# Side-chain changes in a minibinder against a Nitrosomonas response regulator domain

The surface covered by the binder lay across helices, strands and loops of a response regulator receiver domain-containing protein from Nitrosomonas. It combined aliphatic and aromatic side chains with several polar and charged ones. All structures and binding effects described here were predicted by computation, not measured.

Target sequence: MTARIAHVDDDSDIREAVEQILRKNGYEVQSYVSMQDFIDSLQNDANRPDLAILDVMVESMDAGLTAYAQIHKRYPQIQTIFLTSLGDMIRPYFEDGSHEWVCIMEKPVEPVSLLATINDRLKRREK

Starting design, a 94-residue minibinder: SREVEALFFHIFFAGENPGVRKRLREKYGMTEEELDKLSKKAFIIFEYGTTPELQKKVENLINELNSGKISKREFINRLLKIFEEEVKRLKAAQ

Structure prediction before any mutation:
Amino acid sequence: MTARIAHVDDDSDIREAVEQILRKNGYEVQSYVSMQDFIDSLQNDANRPDLAILDVMVESMDAGLTAYAQIHKRYPQIQTIFLTSLGDMIRPYFEDGSHEWVCIMEKPVEPVSLLATINDRLKRREK
Amino acid sequence: SREVEALFFHIFFAGENPGVRKRLREKYGMTEEELDKLSKKAFIIFEYGTTPELQKKVENLINELNSGKISKREFINRLLKIFEEEVKRLKAAQ
Repeated sequence: MTARIAHVDDDSDIREAVEQILRKNGYEVQSYVSMQDFIDSLQNDANRPDLAILDVMVESMDAGLTAYAQIHKRYPQIQTIFLTSLGDMIRPYFEDGSHEWVCIMEKPVEPVSLLATINDRLKRREK
Repeated sequence: SREVEALFFHIFFAGENPGVRKRLREKYGMTEEELDKLSKKAFIIFEYGTTPELQKKVENLINELNSGKISKREFINRLLKIFEEEVKRLKAAQ
């Protein structure tokens, strides 16, 4: 089964680049300009992703956590990757991505690292 | 501020992340019960989104801790009260 990825980022160049990389690596991807657009899309269950990549700088850290809280309440099994510029303040506490549903990646994100992280998070669902 | 954002992230995920829990215990001296209370309240608060008033209260509290004006124990007690009051405010608004 092809895994479905949601990606939230307000930068059109980044959205296009991420979509290209993900599609070339066998993922279905749908991108969103804002956290609210992503949340709204979930009114249709056909839009539900297996994993969401959320750039917390799209609107604010508060918006990213609010989106996650609402998504997790409705769809607790969706894996989430937060992209943040706060990695040096957060990552030491999130060593090895130990949260069952959430992983933190520091920007700028290397494509190889992103793909490896996506694969690892999707494997957690299989357990 | 970046410190407030980092604190919110850590508290929000402390309920399910052993590494985050360990680091919060080491950094602030929070007990397991305090971590449970804070993380549960954080989930409720973030479901609705924070307010500028809440963010400012937490920022001021962090600044007092960092400047040495209050102890870690006092910081935790006041943080718990801030979160408890915010949850009460959200429930009253329903």

Each variant was made from, and compared with, the best design so far, called the reference. All changes were in the binder.

## Variant 1: T50K

Loop residue T50 lay against target D62 and hydrogen-bonded to it. With lysine here, computed binding went up, and T50K entered the reference. K50 kept the packing and formed a salt bridge with D62. Pairing the charges probably outweighed the loss of the hydrogen bonds and of contacts from binder R2 and E5.

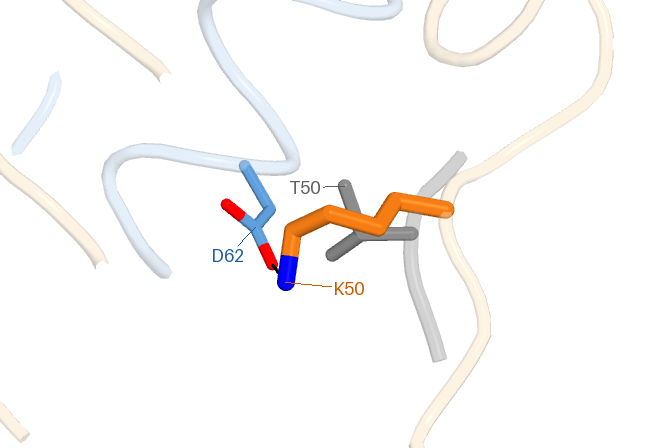
T50K beside target D62, with the old side chain gray, the new one orange and target residues blue, as in all close-ups. The close-ups each come from a single predicted structure, whose polar contacts are dashed; the discussion ignores those that don't recur across predictions.

## Variant 2: N17L and F46M

Loop residue N17 touched target F94, while F46 in helix 3 packed against target D62 and L65 and made a backbone hydrogen bond to T66. The pair was predicted to be strongly deleterious in this reference. No reliable binding pose emerged, leaving the cause unclear.

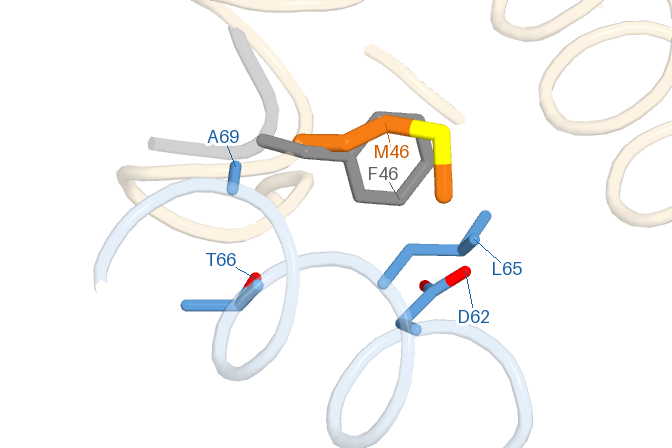
F46M overlaid on the reference pose, with target D62, L65, T66 and A69.

## Variant 3: F9I, F12A and F13I

These helix 1 phenylalanines all touched target L65. F9 also reached target M61, I90, F94 and I104; F12 reached Y68 and A69; and F13 reached F82, F94 and V102. Computed binding fell sharply, and the binder could not be placed with confidence. Removing three rings at once probably left the hydrophobic surface underfilled.

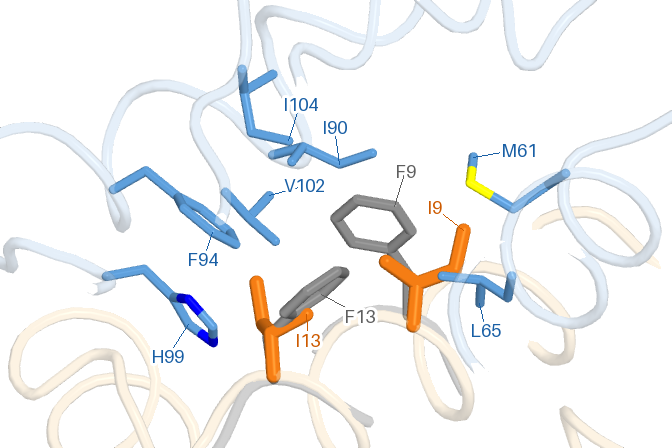
F9I and F13I overlaid on the reference pose, with target M61, L65, I90, F94, V102 and I104.

## Variant 4: E16Q and S39V

E16 in helix 1 rested on target H99, whereas S39 in helix 3 had no persistent target contact. The variant ranked far lower, without a dependable pose. The old contacts did not explain so large an effect.

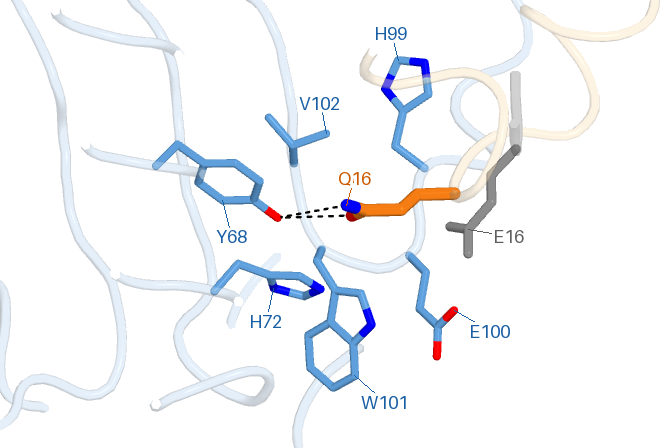
E16Q with target Y68, H72, H99 and W101.

## Variant 5: F12K

The ring of F12 covered target L65, Y68 and A69. Lysine was predicted to destabilize the complex severely, and no convincing pose remained. A flexible, charged side chain was probably a poor substitute on this largely nonpolar patch.

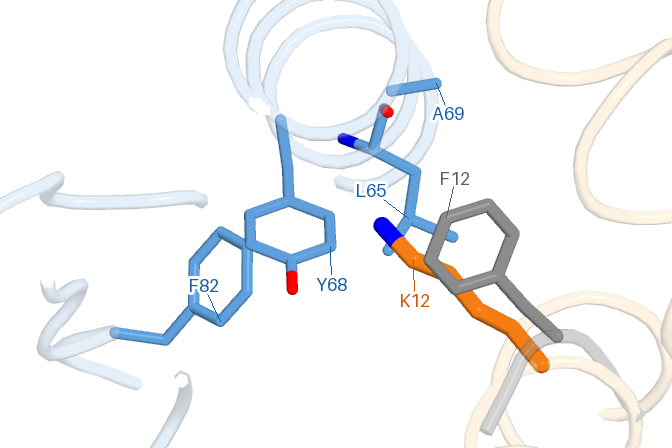
F12K overlaid on the reference pose, with target L65, Y68, A69 and F82.

## Variant 6: E16Q and F46M

E16 touched target H99, and F46 contacted target D62, L65 and T66. Changing both made the modelled interaction much weaker and its geometry uncertain. Each change had appeared in an earlier unfavorable pair, but neither was tested alone, so the responsibility could not be assigned.

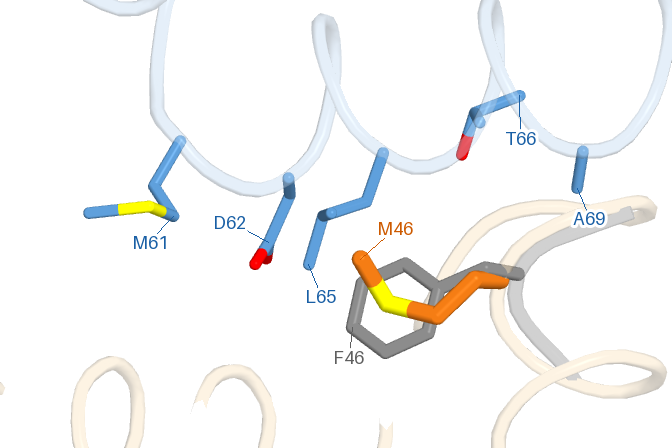
F46M overlaid on the reference pose, with target M61, D62, L65 and T66.

## Variant 7: R2K, H10L and R25M

In helix 1, R2 grazed target L86 and M89, and H10 grazed target M89, I90 and Y93. R25 in helix 2 had no lasting contact. The combination was predicted to be beneficial, and all three changes were carried forward.

K2 packed on target L86 and L10 on I90 and Y93, while M25 stayed clear. Binder E5 gained packing but approached the like-charged target D62, and binder F12, E16 and F43 each lost a contact. Leucine plausibly suited its nonpolar neighbors better than histidine had, although its contribution was not isolated.

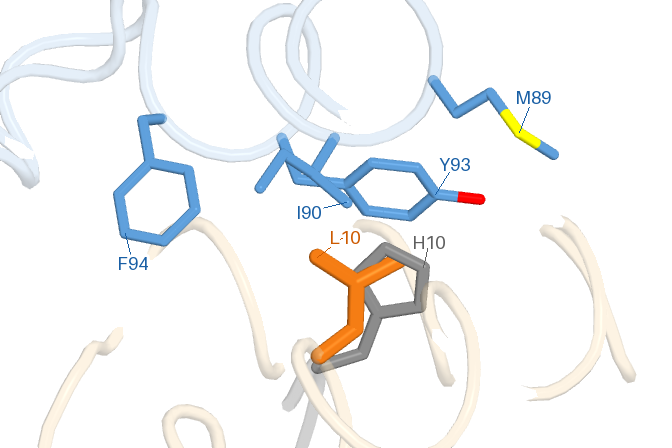
H10L with target M89, I90, Y93 and F94.

## Variant 8: P18S, G19I and E47S

In helix 2, P18 made no regular contact and G19 brushed target Y93. E47 in helix 3 lightly touched target T66. Computed binding dropped steeply, with no trustworthy pose. Such sparse contacts offered little explanation, though branched isoleucine may have crowded the glycine's position.

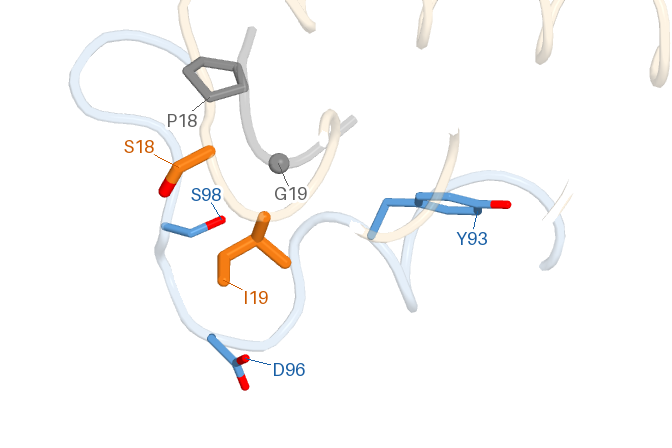
G19I and P18S with target Y93, D96 and S98.

## Variant 9: F46W and K50R

F46 packed against target M61, D62 and L65, and K50 held the salt bridge to D62. This variant ranked far below the reference and lacked a credible pose. Both changes preserved chemical class but added bulk, so crowding near target D62 was a possible cause.

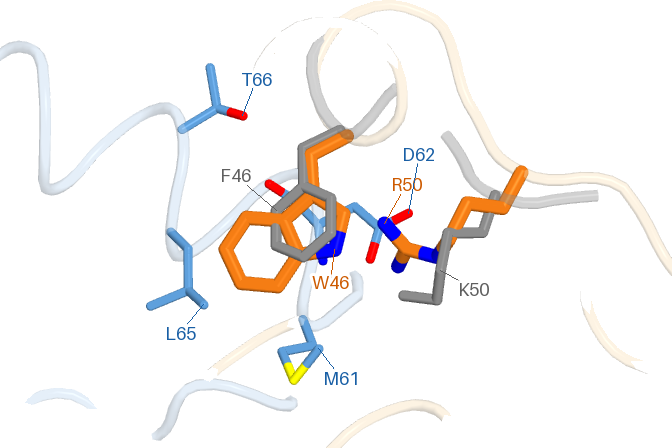
F46W and K50R overlaid on the reference pose, with target M61, D62, L65 and T66.

## Variant 10: G19K

G19 made only glancing contact with target Y93. Lysine alone was predicted to be highly deleterious, leaving no well-defined complex. As with the earlier isoleucine, the position may have lacked room for a large side chain, or needed glycine's backbone freedom.

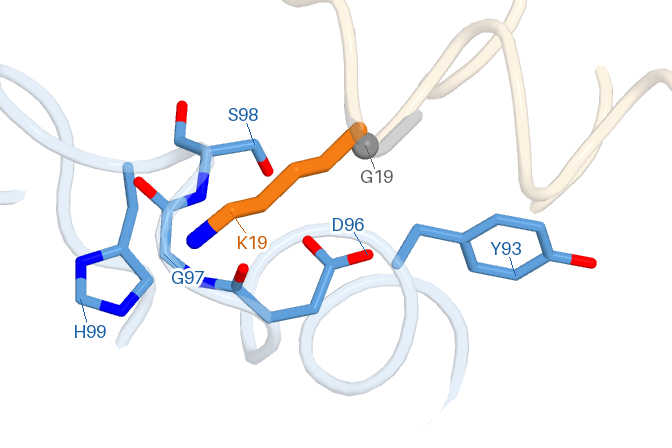
G19K overlaid on the reference pose, with target Y93, D96, S98 and H99.

## Variant 11: K27G

K27 in helix 2 just reached target Y93. Removing its side chain was predicted to be neutral, and the reference stood. G27 made no steady contact, suggesting that the original one had contributed little.

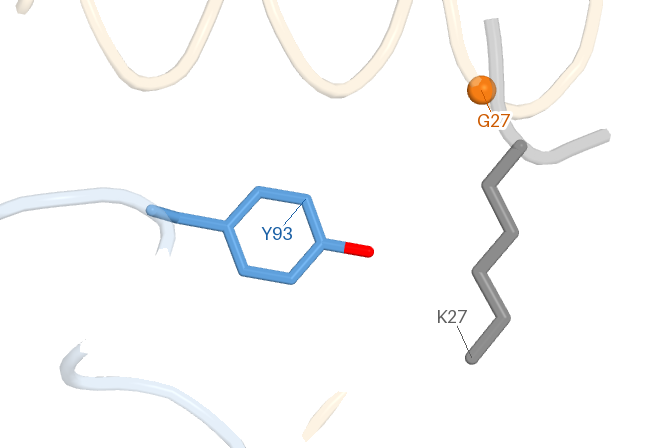
K27G with target Y93.

## Variant 12: V20A

V20 in helix 2 sat against target Y93 and F94. With alanine, the modelled interaction became far weaker and no pose was secure. Valine's two additional methyl groups probably filled essential space against the rings.

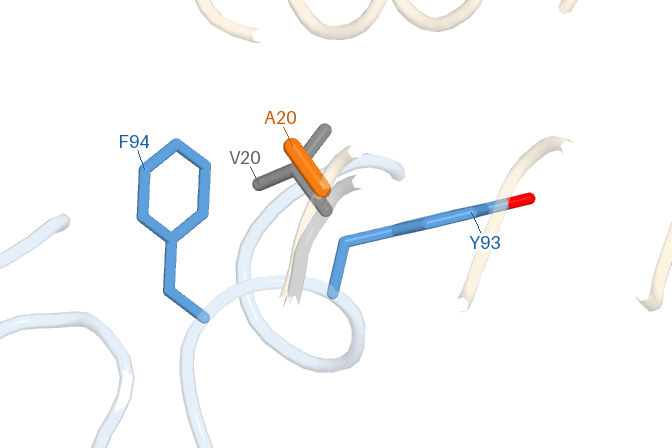
V20A overlaid on the reference pose, with target Y93 and F94.

## Variant 13: P18A

P18, at the beginning of helix 2, had no consistent target partner. Alanine left computed binding about the same and was not adopted. A18 merely skimmed target S98, and the proline ring appeared dispensable.

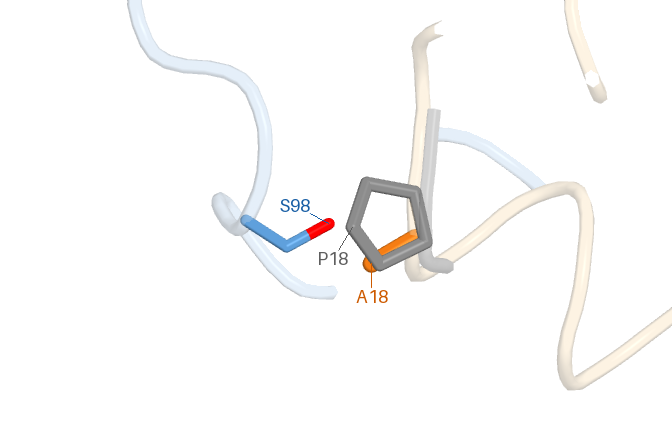
P18A with target S98.

## Variant 14: N17L and F46M

The changes of variant 2 were repeated in a reference that now included K2, L10 and M25. N17 only brushed target F94, and F46 packed on target M61, D62 and L65. This time the pair was predicted to stabilize the complex, and both changes joined the reference.

L17 packed against target F94, H99, W101 and V102, while M46 retained D62 and L65. Binder F9 gained target L86, F12 regained Y68, K2 shifted from L86 to M89, and E5 lost L86. Leucine's broader hydrophobic contact was a plausible source of the gain, but the two changes were not separated. The reversal showed that their predicted effect depended on the surrounding sequence.

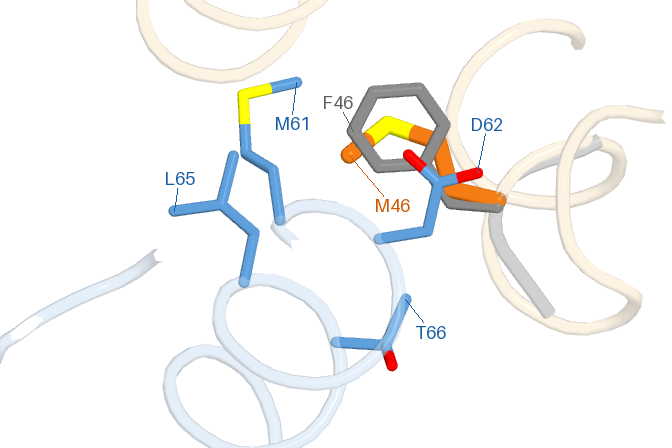
F46M with target M61, D62, L65 and T66.

## Variant 15: K27H

K27 still lay at the edge of target Y93. The histidine variant ranked about level with the reference, which was retained. H27 packed on Y93, while binder M46 lost target L65. Together with K27G, this suggested that contact from position 27 mattered little.

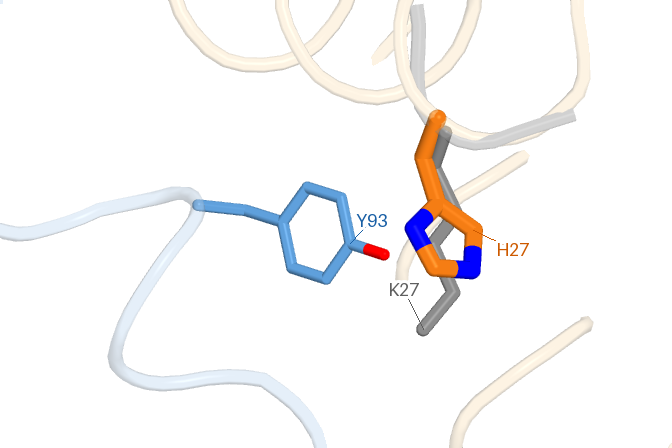
K27H with target Y93.

## Variant 16: F13R and V20T

F13 nestled among target L65, Y68, F82, F94 and V102, and V20 touched target Y93 and F94. The pair was predicted to destabilize the complex greatly, and no reliable pose was found. Both changes put polar groups into hydrophobic surroundings, and either could have been responsible.

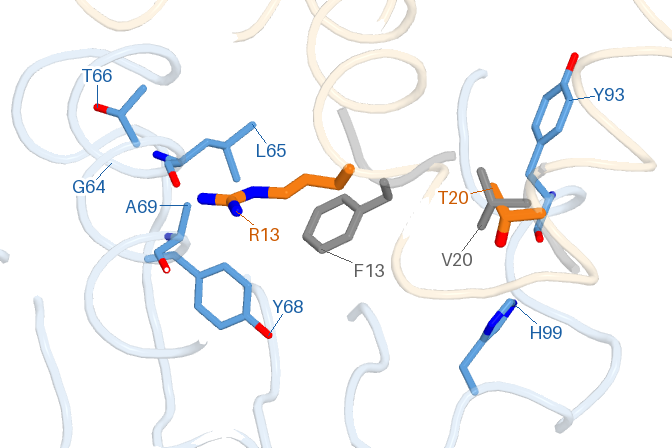
F13R and V20T overlaid on the reference pose, with target L65, Y68, Y93 and H99.

## Variant 17: F9I

F9 spanned target M61, L65, L86, I90, F94 and I104. With isoleucine, computed binding went down, and the change was dropped. I9 kept only M61, L65 and I90. Elsewhere, binder L24 lost target Y93, K2 gained L86, and R23 switched its salt bridge from D96 to E95. Isoleucine was hydrophobic but apparently too short to fill the site.

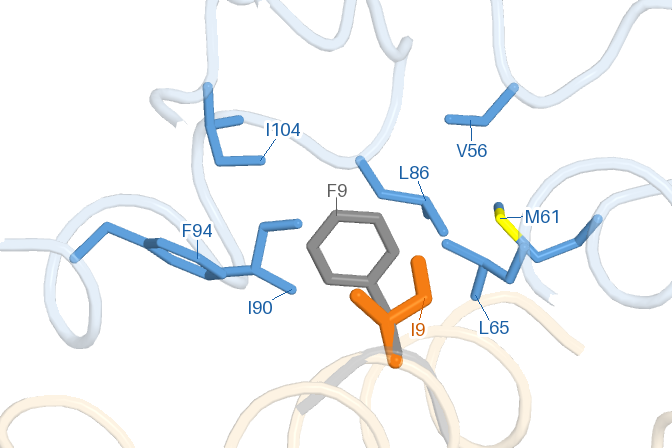
F9I with target M61, L65, L86, I90, F94 and I104.

## Variant 18: L10A and F43L

L10 packed on target I90 and Y93, and F43 in helix 3 on target T66 and A69. The modelled interaction got weaker, so the reference was kept. A10 lost I90 and L43 lost A69. New hydrogen bonds from binder K27 and Y28 to target Y93 apparently did not compensate for the reduced packing.

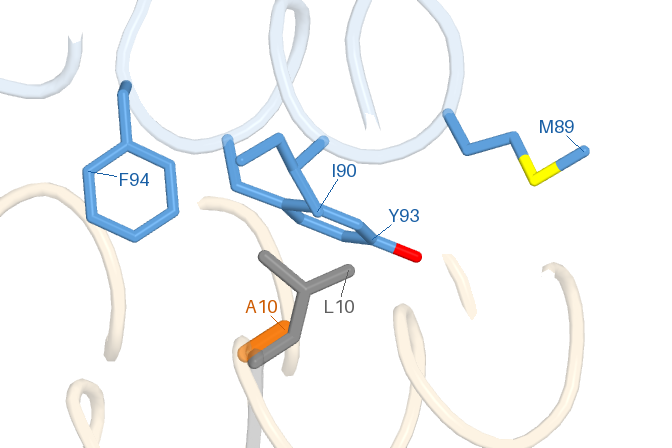
L10A with target M89, I90, Y93 and F94.

## The final design

Variant 14 was the best overall, carrying R2K, H10L, N17L, R25M, F46M and T50K. It ranked far higher than the starting design in predicted binding, and its interface was modelled with confidence.

Final sequence: SKEVEALFFLIFFAGELPGVRKRLMEKYGMTEEELDKLSKKAFIIMEYGKTPELQKKVENLINELNSGKISKREFINRLLKIFEEEVKRLKAAQ

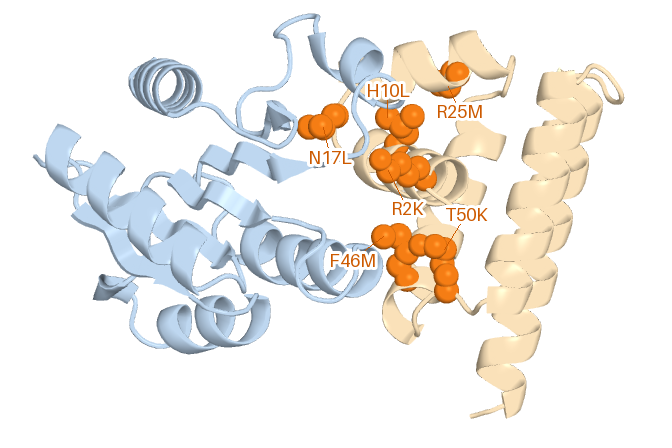
The final complex, with the target pale blue, the binder pale orange and side chains that differ from the start as orange spheres.

## What this target wants from a binder

The predictions favored a well-filled hydrophobic center, with binder F9, F12 and F13 around target L65 and its neighbors, and V20 against target Y93 and F94. Single changes supported the rings at 9 and 12 and the valine at 20, whereas F13 was changed only in combinations. Leucines at binder positions 10 and 17 extended the packing toward target I90 and W101, respectively, though each arrived with other changes. At the edge, lysine at binder position 50 was favored opposite target D62, with methionine at 46 accommodated nearby in the final sequence.

The predictions disfavored shrinking the central side chains, introducing charge among them, placing large residues at binder position 19, and enlarging 46 and 50 together. Binder positions 18 and 27 tolerated the single changes tried. Combinations were best judged in their own sequence context, since the same pair ranked far lower in one reference and higher in another.